The target is a bacterial DUF4258 domain-containing protein.

Target sequence: MRVLSEVVITNPRGWAVDTYVIIFLLELKKAVASKQFAVIPREKNNAFLARCGMTPAEREELVAGLTSHDYMSGPEYDRDYPKEQDIWKFKKRFGRREIYIKLKLVTKGNGYYAKCLSFHD

Starting minibinder sequence: NIKEAITFTLVRTALPAARRFRRREQRLQQLQQQQQEGEYDEEEIQQQLQQIQQEDEEDNKILPLIVVGLALLA

The predicted pose of the binder on its target:
Amino acid sequence: MRVLSEVVITNPRGWAVDTYVIIFLLELKKAVASKQFAVIPREKNNAFLARCGMTPAEREELVAGLTSHDYMSGPEYDRDYPKEQDIWKFKKRFGRREIYIKLKLVTKGNGYYAKCLSFHD
Amino acid sequence: NIKEAITFTLVRTALPAARRFRRREQRLQQLQQQQQEGEYDEEEIQQQLQQIQQEDEEDNKILPLIVVGLALLA
């Protein structure tokens, strides 16, 4: 009997995931630069900016500056919107805070629109 | 321009591949759980494992093309 722990996926999770994350971030940066980006106006997102004194422009710069080192998990199925694109999660240190960031790229015409679902500690 | 076309192609190729990779990981975890819980058909598990490995091999052919595309953007 073959033990499942001996089954090897030929693309190691770390290397393949890093490549996919880089492509996701490339398109995210393009979307932010072309004003195809918004943060969902949830109370927790708004409250975080007020608490730390961060402006929307500074938040935008932080999101556009994410790297594969900030990657936490994903792509993951969106339980709340099962017909939308997957969620990608990042974690970024900002001073003494750790900011949890949830992003998705939604098709819009011939390109992508970036939604930030979460931006808070 | 050429870099925009490359980026568009990379995104349309890489995002579905990333989703397929995550789905395979989830299926493998489910099979491992079924085997540990003792309620499983050994032949069905081996068939599912073969399908997972075949899908991974097909996507592995795509990954070098993505890497080349990234190098062209550098």

Every structure described here, and every gain, loss or lack of change in binding, was computed rather than measured.

## Step 1: L70I

The first mutation, L70I, altered a leucine in the binder's second helix that lay against target I22 and I23. With the starting design as the baseline, predicted affinity stayed about level. The isoleucine kept I23 but lost I22, suggesting that the I22 contact mattered little. The starting design was retained.

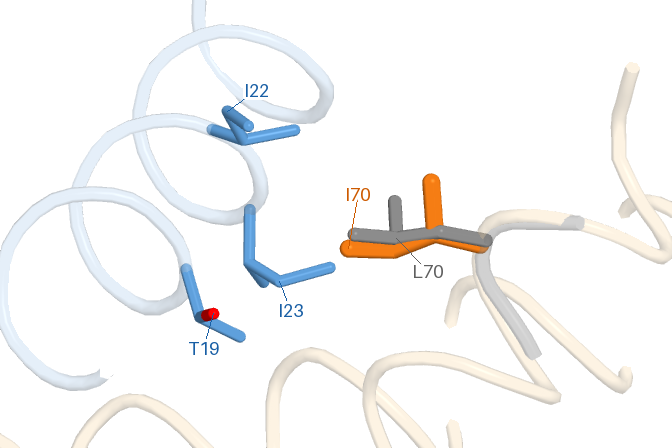
L70I with target T19, I22 and I23, showing the old side chain in gray, the new one in orange and the target's residues in blue. Only one of the repeated predictions is pictured each time, with dashes for its possible hydrogen bonds; the description keeps to bonds found in a majority of the models.

## Step 2: I66G

I66G removed a second-helix side chain that rested on target T19 and I23. It weakened predicted binding greatly and was discarded. The glycine made no steady contact, the binder shifted, and binder L10, Q53 and L63 each lost a contact too. Glycine offers no hydrophobic side chain and tends to destabilize helices, so both effects may have contributed.

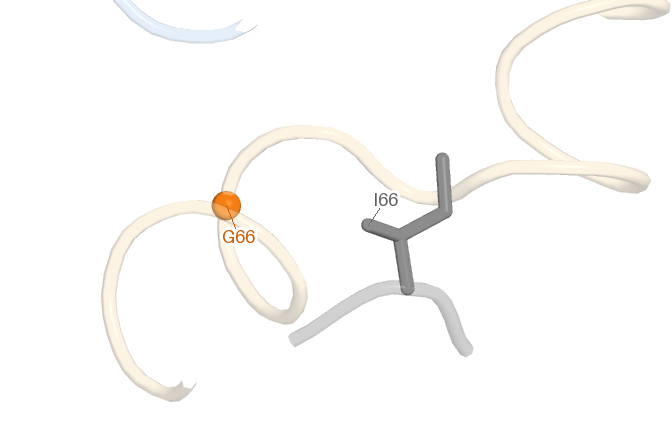
I66G, with the old binder laid onto the new pose and no target residue close enough to draw.

## Step 3: R12K

R12K exchanged positive side chains at a first-helix position that only grazed target Y112. It was best thought of as neutral for predicted binding, and was not kept. The lysine brushed Y112 just as lightly, so this conservative swap probably had little to disturb.

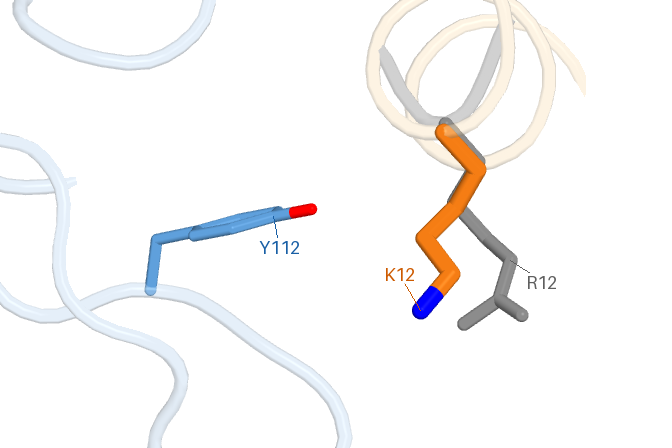
R12K beside target Y112.

## Step 4: A17M

A17M lengthened a first-helix residue that touched target Y20. The variant was predicted to gain affinity and became the best design so far. Methionine still contacted only Y20, but its long, flexible side chain can cover more of an aromatic ring than alanine's methyl group, which may explain the gain.

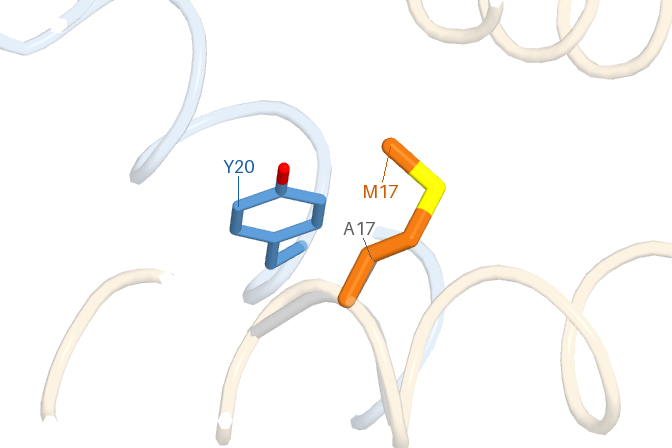
A17M beside target Y20.

## Step 5: E42R

E42R reversed the charge of a second-helix residue lying against target M1. With this mutation, computed affinity held about steady, and E42 stayed. The arginine scarcely reached M1, while binder L31 picked up target L4. Charge seemed to matter little here, by the target's N-terminus.

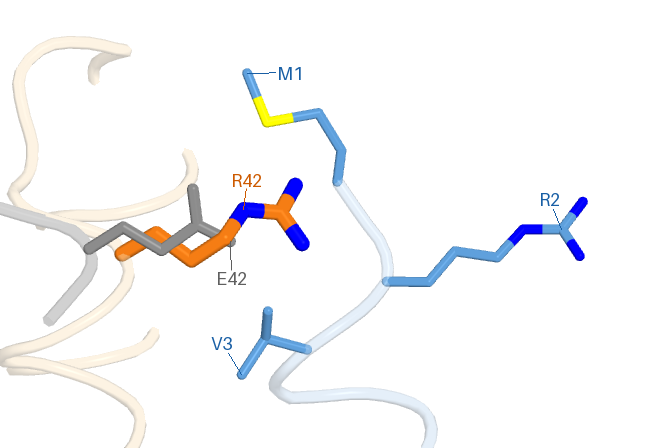
E42R with target M1, R2 and V3.

## Step 6: I52V

I52V shortened a second-helix side chain that touched target I9. Against the best design so far, predicted affinity remained near baseline, so the mutation was not adopted. The valine had no steady target contact, implying that the contact with I9 had contributed little.

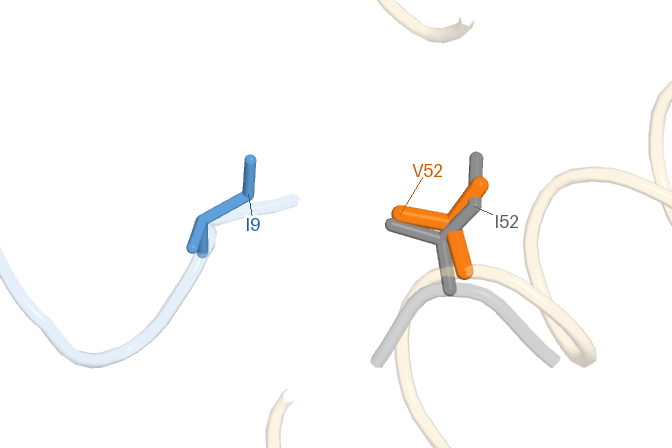
I52V beside target I9.

## Step 7: L28I

L28I moved the branch point of a first-helix side chain that just brushed target I9. It left predicted binding essentially unchanged and was set aside. The isoleucine settled against target V8, apparently trading one minor hydrophobic contact for another.

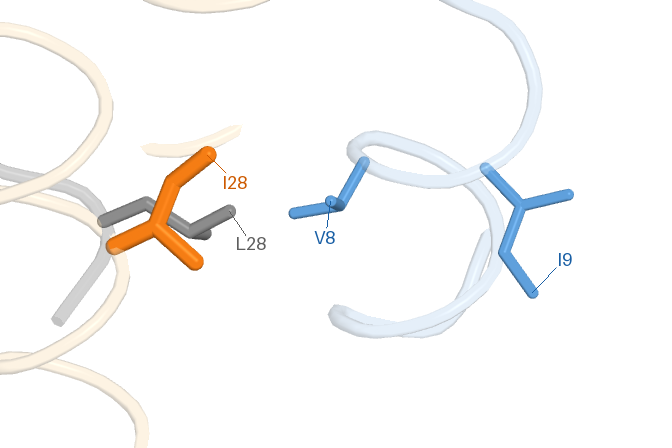
L28I with target V8 and I9.

## Step 8: P64A

P64A replaced a proline in the second helix that had no steady contact with the target. It proved an upgrade to predicted binding, and joined A17M in the best design so far. The alanine made no steady contact either, but binder F8 gained target Y112 and binder F21 gained target A16, while binder L70 lost target I22. Proline lacks the backbone NH needed for helical hydrogen bonding, so alanine may have helped indirectly, by letting the helix sit more regularly.

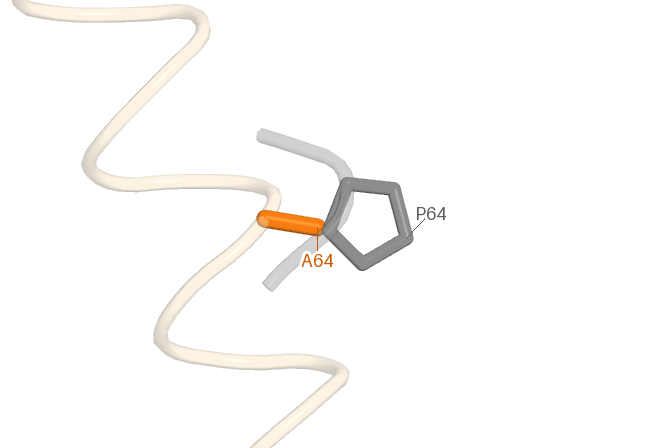
P64A, with no target residue close enough to draw.

## Step 9: L63Y

L63Y put a larger, aromatic side chain where a second-helix leucine met target T19 and Y20. The variant was predicted to lose affinity and was dropped. Yet the tyrosine kept both partners, added target W15 and A16, and hydrogen-bonded to T19. These contacts did not explain the loss, though the rigid ring may have fitted less comfortably than leucine.

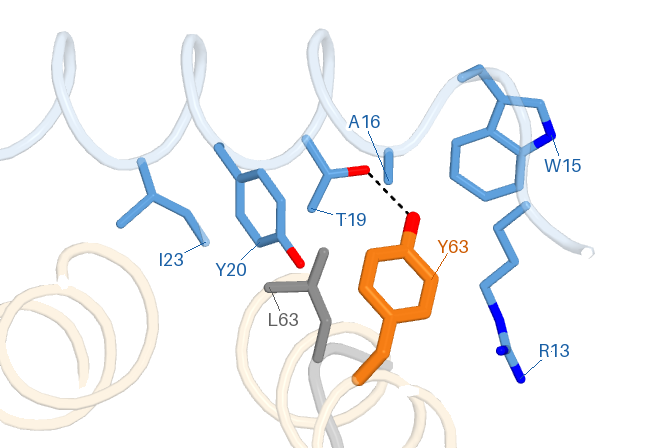
L63Y with target R13, W15, A16, T19, Y20 and I23.

## Step 10: A18I

A18I enlarged a first-helix alanine nestled against target Y20, P75 and W88. With this mutation, computed affinity fell sharply, so A18 stayed. The isoleucine kept those partners and reached target V17, but binder A14 lost target I23, and binder L15 moved from target Y112 to W88. The site probably had room for little more than a methyl group, so that added bulk displaced the neighboring residues.

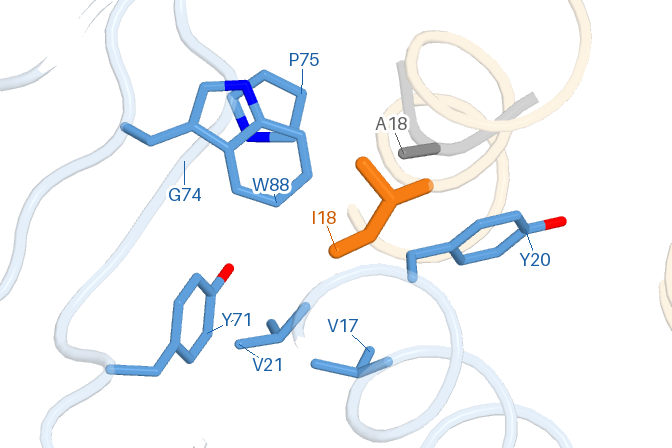
A18I among target V17, Y20, V21, Y71, G74, P75 and W88.

## Step 11: Q46A

Q46A trimmed a second-helix glutamine that touched target M1. Relative to the best design so far, predicted affinity hardly moved, and the mutation was not kept. The alanine made no steady target contact. As with E42R, touching M1 appeared dispensable.

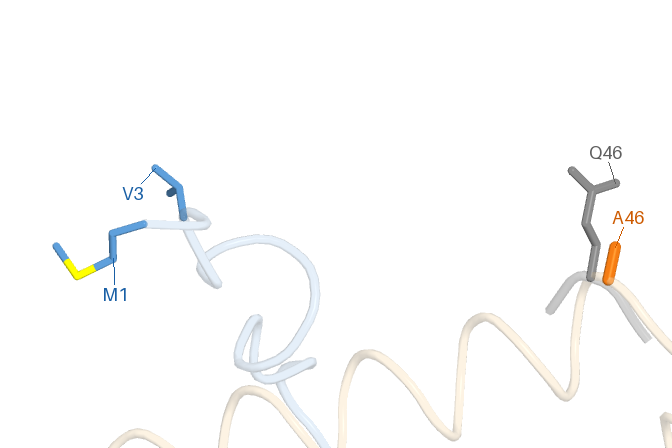
Q46A with target M1 and V3.

## Step 12: F21I

F21I replaced a first-helix aromatic ring that spanned target R13, A16, V17 and Y20. It weakened predicted binding severely and was rejected. The isoleucine held only A16 and Y20, and binder L15 again exchanged target Y112 for W88. The shorter, branched side chain apparently could not cover the stretch of target helix that the flat ring had.

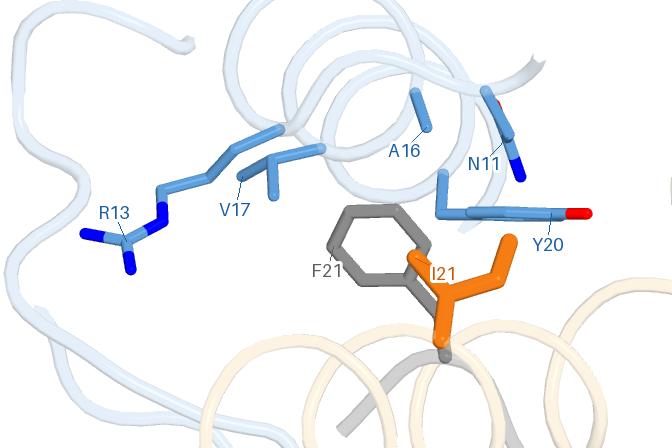
F21I with target N11, R13, A16, V17 and Y20.

## Step 13: V11Y

V11Y introduced a large ring where a first-helix valine touched target I23, E27 and Y112. It amounted to a downgrade in predicted binding, and the valine stayed. The tyrosine kept I23 and E27 but lost Y112, and may have been too bulky to sit well between the two proteins.

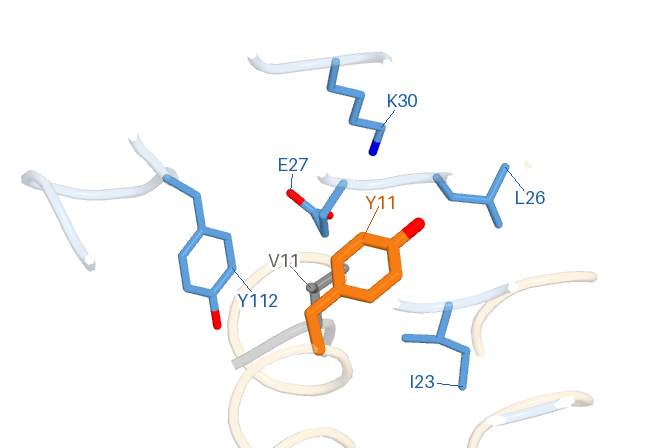
V11Y with target I23, L26, E27, K30 and Y112.

## Step 14: V11A

V11A shrank the same valine that lay against target I23, E27 and Y112. The variant was predicted to keep about the same affinity and was not carried forward. The alanine touched only E27, while binder E4 and T7 gained hydrogen bonds to target K30, perhaps in compensation. Since alanine also lost Y112, tyrosine's bulk seemed a likelier cause of the previous result than that missing contact.

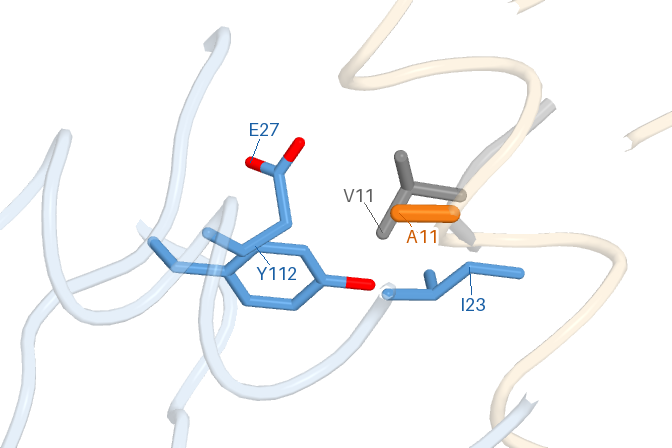
V11A with target I23, E27 and Y112.

## Step 15: F8M

F8M altered a first-helix phenylalanine resting on target N110, G111 and Y112. With the methionine in place, computed affinity held roughly steady, so F8 remained. The new side chain kept G111 and Y112, and binder R12 gained a hydrogen bond to the backbone of target G109. A flexible hydrophobic residue seemed able to stand in for the ring here.

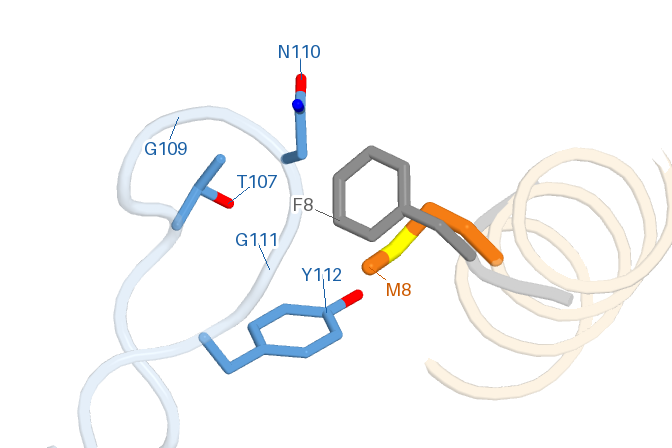
F8M with target T107, G109, N110, G111 and Y112.

## Step 16: L15F

L15F enlarged a first-helix leucine that, in the best design so far, touched only target Y112. Against that baseline it raised predicted affinity, and it was kept alongside A17M and P64A. The phenylalanine held Y112 and also reached target F24 and L105. Its ring probably filled a hydrophobic, partly aromatic hollow that leucine had left incompletely occupied.

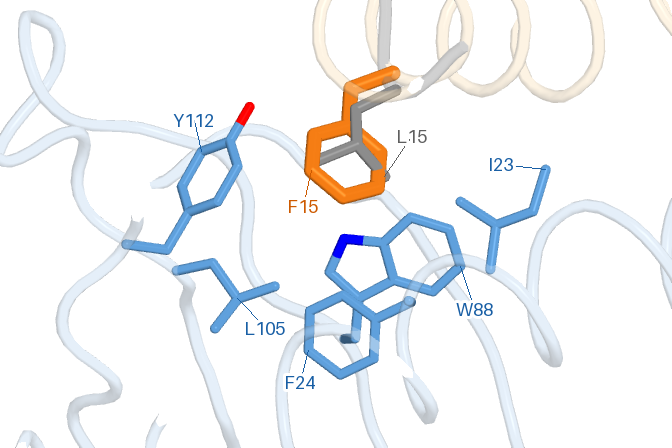
L15F among target I23, F24, W88, L105 and Y112.

## Step 17: M17A

M17A restored the original alanine at the first-helix position touching target Y20. It weakened predicted binding greatly, so the methionine stayed. The alanine still touched Y20, but binder F8 lost target N110, G111 and Y112, and new contacts by binder L10, F15 and I66 evidently did not compensate. Together with step 4, this suggested that methionine both covered Y20 better and helped to seat the whole helix.

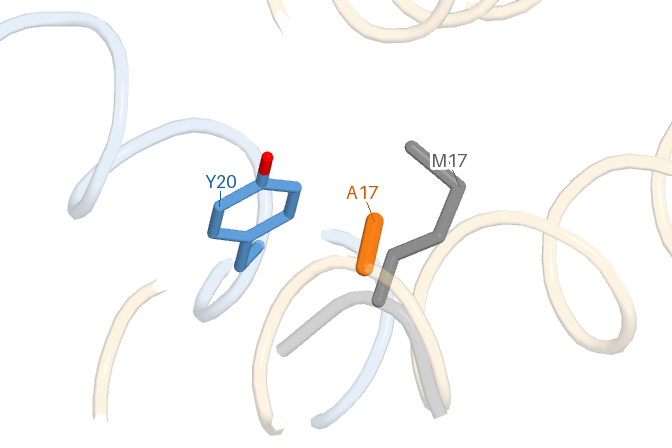
M17A beside target Y20.

## What the predictions favor

The best design overall carried A17M, P64A and L15F. It was predicted to bind far better than the starting design, with a confidently modelled interface.

Final minibinder sequence: NIKEAITFTLVRTAFPMARRFRRREQRLQQLQQQQQEGEYDEEEIQQQLQQIQQEDEEDNKILALIVVGLALLA

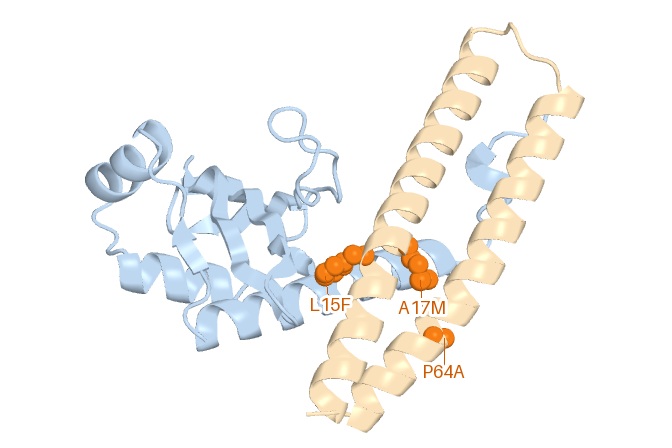
The final complex, with the target in pale blue, the binder in pale orange and the side chains that differ from the start as orange spheres.

The predictions favor a largely hydrophobic binder face laid along the target helix that carries A16, Y20, I23 and F24. On the binder's first helix, they favor phenylalanine at 15 to bridge target F24, L105 and Y112, methionine at 17 against target Y20, and phenylalanine at 21 across target R13, A16, V17 and Y20. Binder position 18 appears to need a small residue such as alanine. Position 11 accepts valine or alanine, and position 8 phenylalanine or methionine.

On the second helix, the predictions favor leucine at 63, alanine over proline at 64 and isoleucine over glycine at 66, with either leucine or isoleucine at 70. The final model also has salt bridges from binder R19, R22 and D56 to target D86, E76 and R13, respectively, although no step tested them.

The mutations to avoid, by these predictions, are those that add bulk at binder positions 11, 18 or 63, or cut back the side chains at 17, 21 or 66. Those tried at binder positions 12, 28, 42, 46 and 52 made little difference, and reaching more target residues did not by itself improve predicted binding.